# Reading a nanobody interface with S23 ribosomal protein

The starting design is a 125-residue nanobody that sets its three binding loops, CDR1, CDR2 and CDR3, against a largely helical face of the S23 ribosomal protein from the Parcubacteria group. All structures and outcomes here are computed, and none comes from an assay.

Target sequence: MAYFHQDLTQAKWNALPKDKQILNVASELLRARNSLAHGYDDNFHNSMDRALELIDLSLNDRQQWLGGSLKELLRFREYLAGFYQARKPADDFSKLIENFLLFHPQSSLVRL

Starting binder sequence: QVQLQESGGGLVQAGGSLRLSCAASGRTSSIFTVGWFRKAPGKEREFVAAILWSIGSTYYADSVKGRFAFSRDNAKNTVYLQMNSLKPEDTAVYYCVAATKVSSDDEDPKVYKYWGQGTQVTVSS

Co-folded model of the target and the binder:
Amino acid sequence: MAYFHQDLTQAKWNALPKDKQILNVASELLRARNSLAHGYDDNFHNSMDRALELIDLSLNDRQQWLGGSLKELLRFREYLAGFYQARKPADDFSKLIENFLLFHPQSSLVRL
Amino acid sequence: QVQLQESGGGLVQAGGSLRLSCAASGRTSSIFTVGWFRKAPGKEREFVAAILWSIGSTYYADSVKGRFAFSRDNAKNTVYLQMNSLKPEDTAVYYCVAATKVSSDDEDPKVYKYWGQGTQVTVSS
């Protein structure tokens, strides 16, 4: 059972196609970017916690995240955690989201 | 295409409760976010709450946090907005809305392609 996402289990998450997993992560990252742009620290950390939880669910979905894509998602998680710790410039956050969307073949479903 | 139908509006005294329902039909697999907006006379449309359709994560406007609870019934393609501790300033037409795309500003009404007809909520003092 996920801590920040009520009633979300690993099994329910794995039932989502990989592209929908990516879109749900992107939703939390966009909320975090919006909070950061408006200087709302609590909302930023809440959205980051939610995003990291979903990414960890995807990392445990070994049927859909394999080989190269698994390695890239692990690298992304590490880089994202740097923003949580305030180790990265805030203006790089939009580029981070764009890089994450490269996992999705139809990023036109996301409006930045 | 998605169709949305609201129900559950009405007249209630301040401090009371109402539960709004929104039934979705059509291509419901294309839905990413369902939300509620409200329009009071003389005011702009205001974001109330949103739920991520597939995973059930919820988000609330500051004005309703702690008083409103948004949920989804997985079996019925229906979402509910439980409104507690209602105040006269909650008086508005409440619209169920749906988006099929992820956006940087889910609180912007322009993000939502599909809109219900609205249901009137009136809170008397």
């Amino acid at each position: 059972m996920a801590y920040f996402h009520q009633d979300l289990t690993q099994a329910k998450w794995n039932a989502l196609p990989k592209d929908k997993q990516i879109l749900n992560v992107a939703s939390e990252l966009l909320r975090a970017r919006n909070s950061l742009a408006h200087g709302y620290d609590d909302n930023f950390h809440n959205s980051m916690d939610r995003a990291l939880e979903l990414i960890d669910l995807s990392l445990n979905d070994r049927q859909q995240w394999l080989g190269g894509s698994l390695k890239e998602l692990l690298r992304f998680r590490e880089y994202l955690a740097g923003f949580y710790q305030a180790r990265k410039p805030a203006d790089d956050f939009s580029k981070l989201i764009e890089n994450f969307l490269l996992f999705h073949p139809q990023s036109s479903l996301v409006r930045l | 295409q998605v169709q949305l139908q609201e129900s559950g509006g009405g007249l209630v005294q301040a401090g009371g409760s109402l539960r709004l329902s929104c039934a979705a039909s059509g291509r419901t697999s294309s839905i990413f976010t369902v939300g509620w907006f409200r329009k009071a006379p003389g005011k702009e449309r205001e974001f109330v709450a949103a739920i991520l359709w597939s995973i059930g994560s919820t988000y609330y406007a500051d004005s309703v946090k702690g008083r409103f609870a948004f949920s989804r019934d997985n079996a019925k393609n229906t979402v509910y907005l439980q409104m507690n501790s209602l105040k006269p300033e909650d008086t508005a037409v409440y619209y169920c809305v749906a988006a099929t795309k992820v956006s940087s500003d889910d609180e912007d009404p322009k993000v939502y392609k599909y809109w219900g007809q609205g249901t009137q909520v009136t809170v008397s003092s």

Residues are numbered sequentially along each chain, not by an antibody scheme. In the binder's CDR1, Phe32 rests on target Leu23, Asn24 and Ser27. In CDR2, Ile55 sits among target Leu8, Trp13, Asn24 and Leu54, while Ser57 and Tyr59 hydrogen-bond to target His5 and Glu28, respectively. In CDR3, Val102 lies against target Leu23, Ser27 and Val110 and pairs its backbone with the target's C-terminal loop. Binder Ser104 touches target Leu30, and binder Asp106 forms a salt bridge with target Arg31.

## 1. D105N

D105N is computed to be favorable relative to the starting design. Neither aspartate nor asparagine at this CDR3 position holds a steady contact with the target, so the contacts do not explain why removing the charge helps. The swap is kept, and this mutant becomes the current lead.

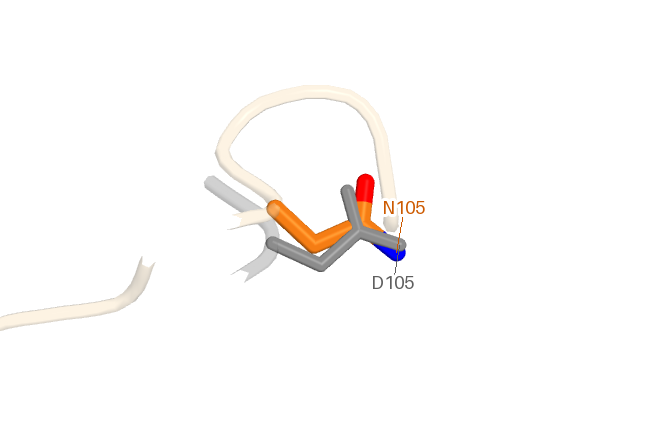
D105N, with the old side chain in gray and the new in orange; target residues, blue in other close-ups, are too distant to be drawn. Throughout, dashed lines are the polar contacts of just the one model drawn; only those that persist from model to model count as bonds in the text.

## 2. Y59K + S104W

Predicted binding is much weaker with Y59K + S104W. Binder Lys59 still touches target Arg31 but loses tyrosine's hydrogen bond to Glu28 and its contact with Arg50. Binder Trp104 reaches target Leu30, Arg111 and Leu112 and adds hydrogen bonds where serine made only glancing contact. A positive charge beside target arginine may outweigh those gains, though the swaps are not separated. Neither is kept.

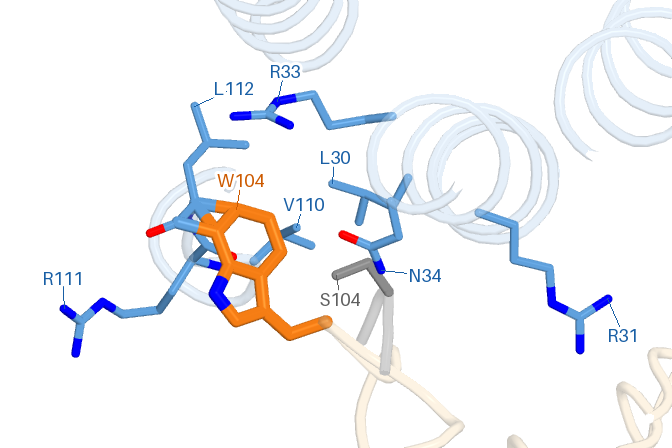
S104W among target Leu30, Arg33, Asn34, Arg111 and Leu112.

## 3. F32N + A99R

The F32N + A99R mutant is far less likely to bind, by the model, and is dropped. Binder Phe32 covered target Leu23, Asn24 and Ser27, while Ala99 in CDR3 had no steady partner. The mutant cannot be placed reliably on the target. Either the lost hydrophobic surface or the added bulky positive side chain could be responsible.

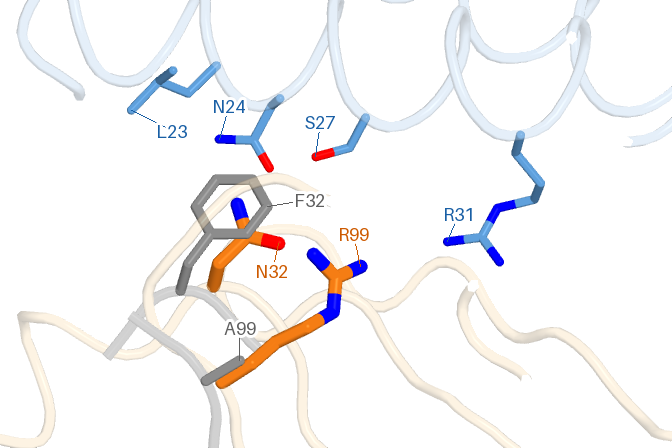
F32N + A99R, shown with target Leu23, Asn24, Ser27 and Arg31.

## 4. F32Y + L52G

F32Y + L52G is predicted to destabilize the complex. Of phenylalanine's three target partners, binder Tyr32 retains only Leu23. In CDR2, Gly52 gives up leucine's light contact with the same helix and may loosen the loop. New contacts elsewhere, with target His5, Gln6 and Lys20, apparently do not compensate, and the current lead stands.

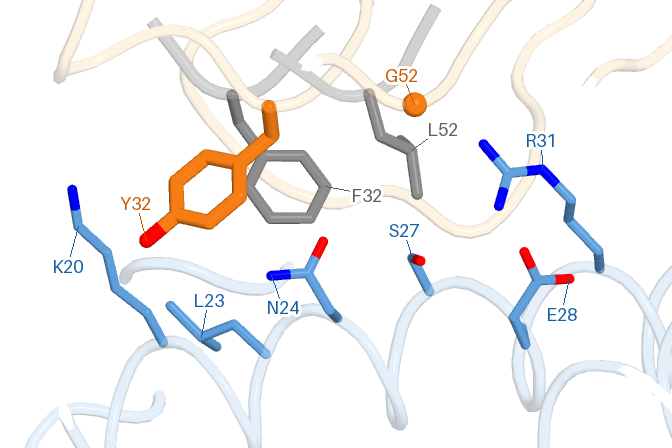
F32Y + L52G beside target Leu23, Asn24, Ser27 and Glu28.

## 5. V102Y

V102Y is computed to be strongly unfavorable and is discarded. Binder Val102 fitted between target Leu23, Ser27 and Val110, with backbone hydrogen bonds to Leu109 and Arg111. With tyrosine, no dependable arrangement emerges. The ring is probably too large for a site where the two backbones approach so closely.

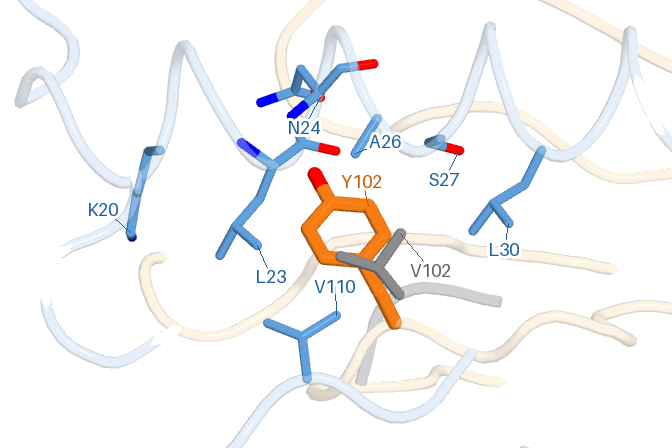
V102Y with target Leu23, Ala26, Ser27, Leu30 and Val110.

## 6. F32I + I55Y + K101F

With F32I + I55Y + K101F, predicted binding is far weaker. The binder shifts, and its Ile32 only grazes target Lys20 and Leu23. Binder Tyr55 touches target His5 and Leu8 but loses Trp13, Asn24 and Leu54, suggesting that a ring fits this mostly hydrophobic patch poorly. Binder Phe101 keeps target Leu109 and adds Arg111. No single swap can be blamed, and none is kept.

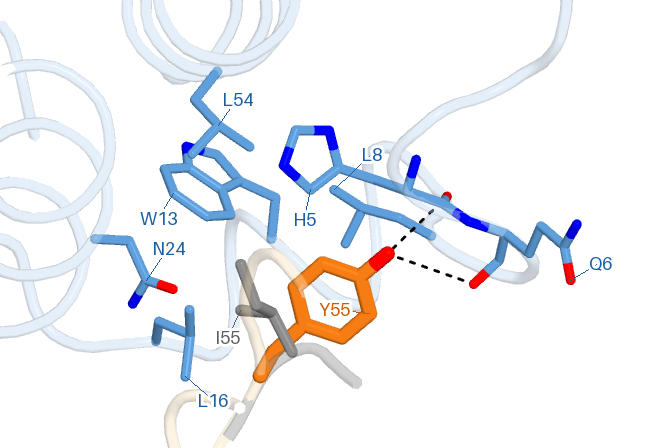
I55Y near target His5, Leu8, Trp13, Asn24 and Leu54.

## 7. F32H + L52Y + S104Y

F32H + L52Y + S104Y is predicted to destabilize the complex severely. The binder docks differently: its His32 hydrogen-bonds to target Asn24, and its Tyr52 takes over target Leu23. Binder Tyr104 lands on target Lys12, away from serine's place near Leu30. Such a rearrangement says little about each swap's fit at its old site. The current lead is unchanged.

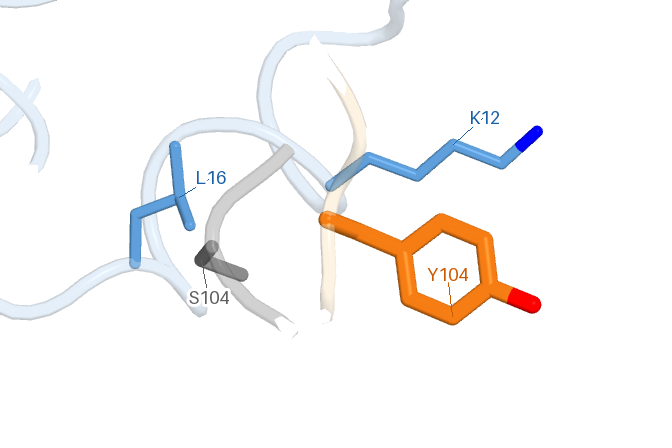
S104Y near target Lys12 and Leu16, with the old binder overlaid on the new pose.

## 8. S29F + K101E + S104D

By the model, S29F + K101E + S104D is less likely to bind. Binder Asp104 gains a salt bridge to target Arg33 and contacts with Asn34 and Leu112, while binder Phe29, like serine, merely brushes target Lys20. However, target Leu109 loses both its packing with binder residue 101 and its backbone hydrogen bond with binder Val102. That looser hold may cost more than the salt bridge returns. The swaps are set aside.

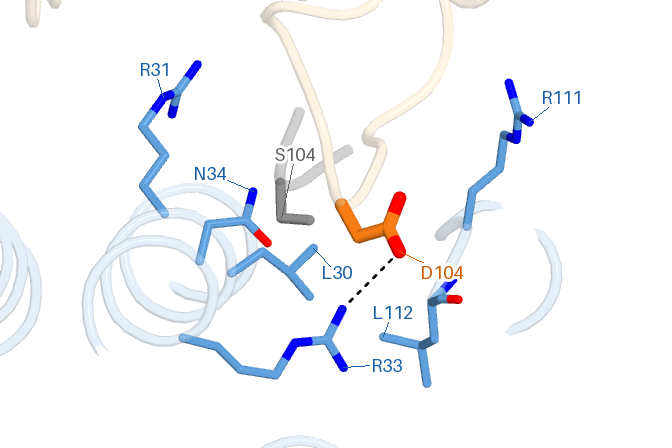
S104D with target Leu30, Arg33, Asn34 and Leu112.

## 9. S54D + A99E

S54D + A99E is predicted to stabilize the complex. In CDR2, Ser54 hydrogen-bonded to target Asn24; Asp54 instead lies against target Leu16 and forms a salt bridge with Lys20. In CDR3, Glu99 pairs with target Arg111, where alanine had no steady contact. Binder Ser29 also gains a backbone hydrogen bond to target Lys20. Each acid meets a positive charge, so both plausibly contribute, and both enter the current lead.

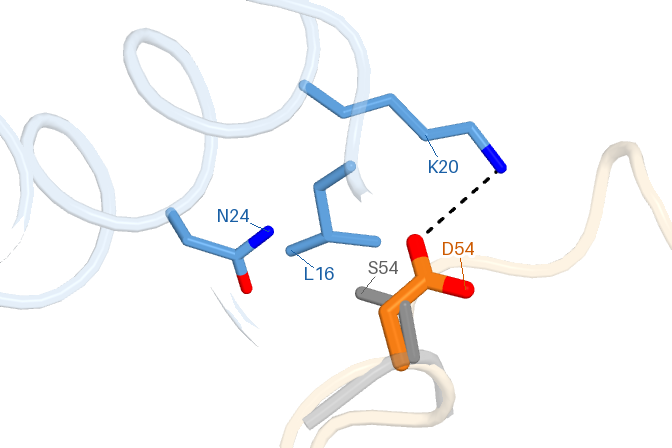
S54D beside target Leu16, Lys20 and Asn24.

## 10. F32Y + S103I

The pair F32Y + S103I is computed to be highly unfavorable and is not retained. The binder adopts another orientation, with Tyr32 leaving the target's Leu23 patch to hydrogen-bond with His5, Glu28 and Arg50. Binder residue 103 moves from skimming target Leu30 and Arg111 to skimming Leu16. The new hydrogen bonds seem a poor exchange for the previous fit.

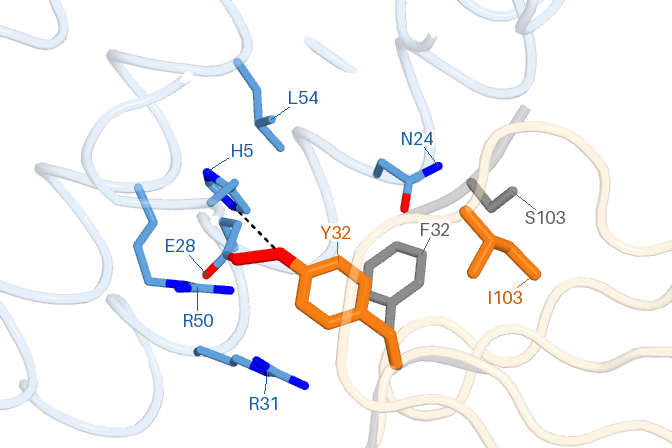
F32Y + S103I with target His5, Glu28, Arg31 and Arg50, the old binder overlaid on the new pose.

## 11. F32L + T58S + S104W

Predicted binding is stronger with F32L + T58S + S104W. Binder Leu32 keeps target Leu23 and Asn24, and binder Ser58 gives up only a faint contact with target Arg50. Binder Trp104 retains serine's backbone hydrogen bond to target Asn34, adds one to Arg111, and spreads across Leu30, Arg33, Ser94, Ile97, Leu109 and Leu112.

Filling this largely hydrophobic pocket is a plausible source of the gain, although no swap is isolated. Tryptophan also appeared in mutant 2, so its effect must be judged alongside the other changes. All three swaps join the current lead.

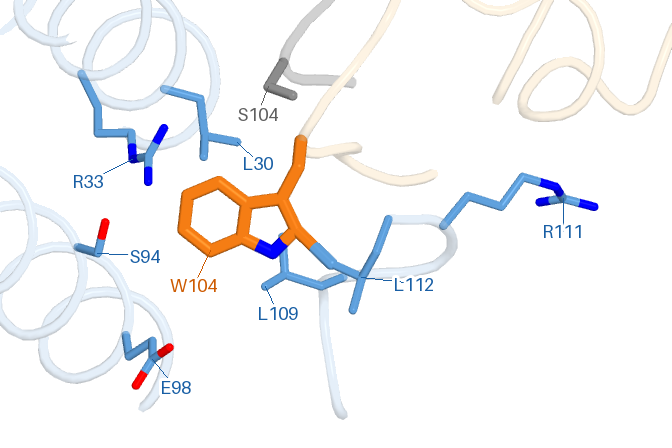
S104W among target Leu30, Arg33, Ser94, Leu109 and Leu112.

## 12. D54S

D54S, which restores the original serine, is predicted to destabilize the complex greatly. Binder Ser54 still touches target Leu16 but loses the salt bridge and packing with Lys20, along with the hydrogen bond aspartate now makes to Asn24. The backbone of binder Ile31 also releases target Lys20. This lone swap shows the value of Asp54 in the model, probably as an anchor for that lysine. Aspartate stays.

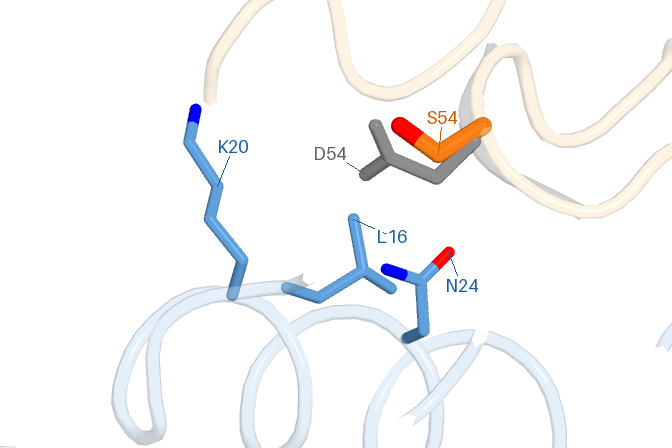
D54S with target Leu16, Lys20 and Asn24.

## 13. L32N + W104Y

The model makes L32N + W104Y less likely to bind. Binder Asn32 trades packing on target Leu23 and Asn24 for a hydrogen bond to Ser27. Binder Tyr104 keeps target Leu30, Arg33 and Ser94 but loses Ile97, Leu109, Leu112 and the backbone hydrogen bonds. Both swaps reduce hydrophobic contact, which may explain the result, and neither is carried forward.

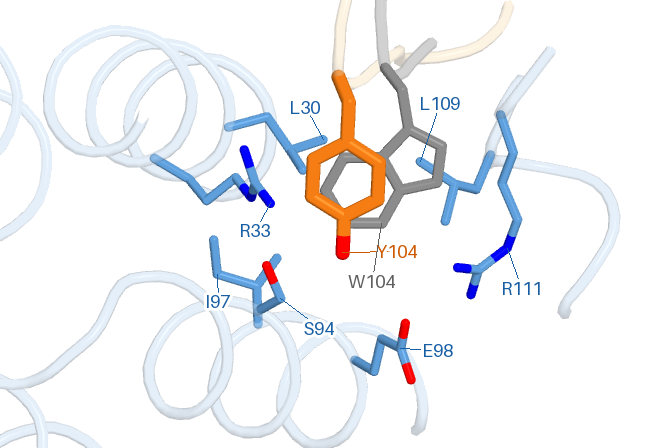
W104Y among target Leu30, Arg33, Ser94, Ile97 and Leu109.

## 14. S57D + V102I

S57D + V102I leaves predicted binding about the same. Binder Asp57 keeps the hydrogen bond to target His5 and adds packing, but replaces the bond to Glu28 with a close approach of like charges. Binder Ile102 touches target Ala26, Leu30 and Val110 without valine's backbone pairing. Gains and losses may cancel, though the contacts do not settle this. The current lead remains.

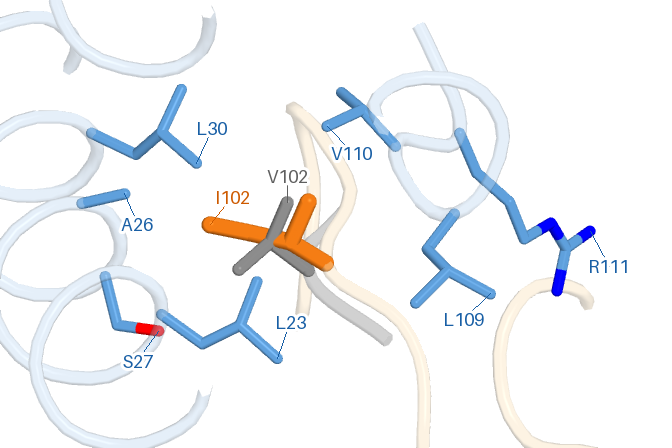
V102I near target Leu23, Ala26, Leu30, Leu109 and Val110.

## 15. S30R + D54S

S30R + D54S gives much weaker predicted binding and is rejected. In CDR1, Arg30 is only marginally in contact with target Lys20, as serine was. Binder Ser54 again loses its links to target Lys20 and Asn24. Since D54S alone is already strongly unfavorable in the model, it could account for the result, leaving arginine's effect unclear.

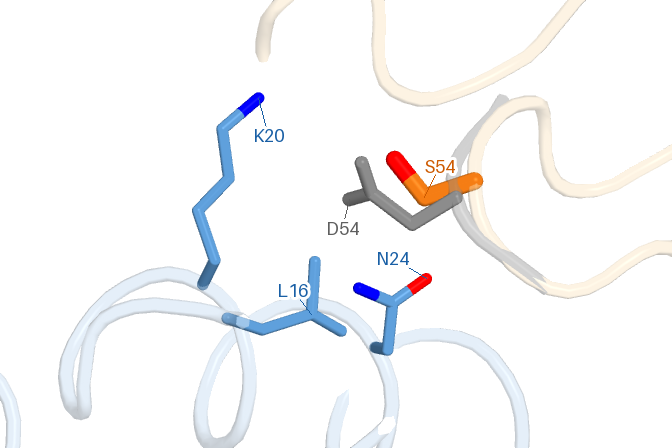
D54S next to target Leu16, Lys20 and Asn24.

## 16. L32I

L32I is computed to be unfavorable. Binder Ile32 keeps target Leu23 but exchanges Asn24 for Lys20. The two side chains have the same size and similar hydrophobicity, so shape is the likely cause: isoleucine branches nearer the backbone and may sit less well on the helix. Leucine is retained.

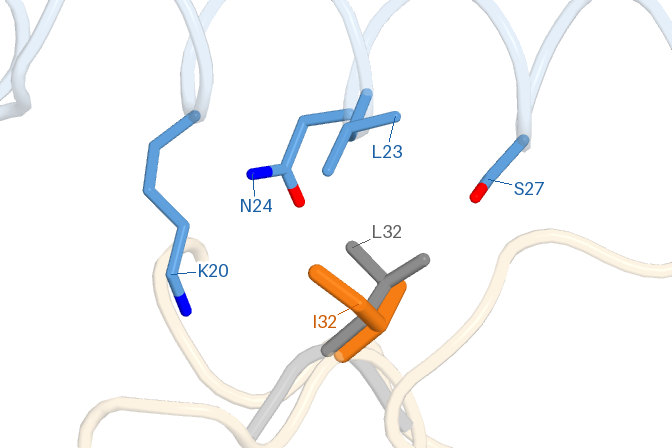
L32I beside target Lys20, Leu23, Asn24 and Ser27.

## The resulting design and what the target wants

The best design is mutant 11, which carries F32L + S54D + T58S + A99E + S104W + D105N. Its predicted binding is much stronger than that of the starting design, with moderate confidence in the modelled interface.

Final binder sequence: QVQLQESGGGLVQAGGSLRLSCAASGRTSSILTVGWFRKAPGKEREFVAAILWDIGSSYYADSVKGRFAFSRDNAKNTVYLQMNSLKPEDTAVYYCVAETKVSWNDEDPKVYKYWGQGTQVTVSS

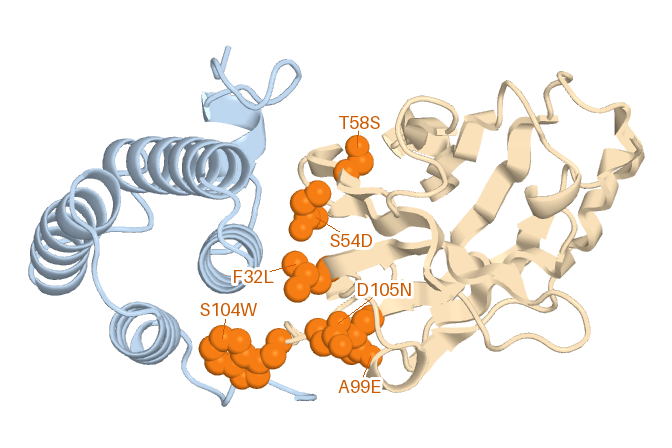
The whole final complex, with the target in pale blue, the binder in pale orange and the side chains changed from the start as orange spheres.

The predictions favor hydrophobic side chains shaped to each site. On the binder, that means leucine at 32 against target Leu23, isoleucine at 55 by target Leu8 and Trp13, and tryptophan at 104 among target Leu30, Ile97 and Leu109. Binder position 102 suits a compact residue such as valine, whose backbone pairs with the target's C-terminal loop.

Around these, the predictions favor acids facing the target's positive charges. Binder Asp54 opposite target Lys20 has the most direct support. Binder Glu99 and Asp106 pair with target Arg111 and Arg31, and binder Ser57 and Tyr59 hydrogen-bond to target Glu28, but none of these positions is changed alone.

The clearest things to avoid in the binder are tyrosine at 102, isoleucine at 32 and loss of the acid at 54. Polar groups at 32, tyrosine at 55 and lysine at 59 also fare poorly, though only in combined swaps. Overall, the model favors new contacts that preserve the way the nanobody already sits.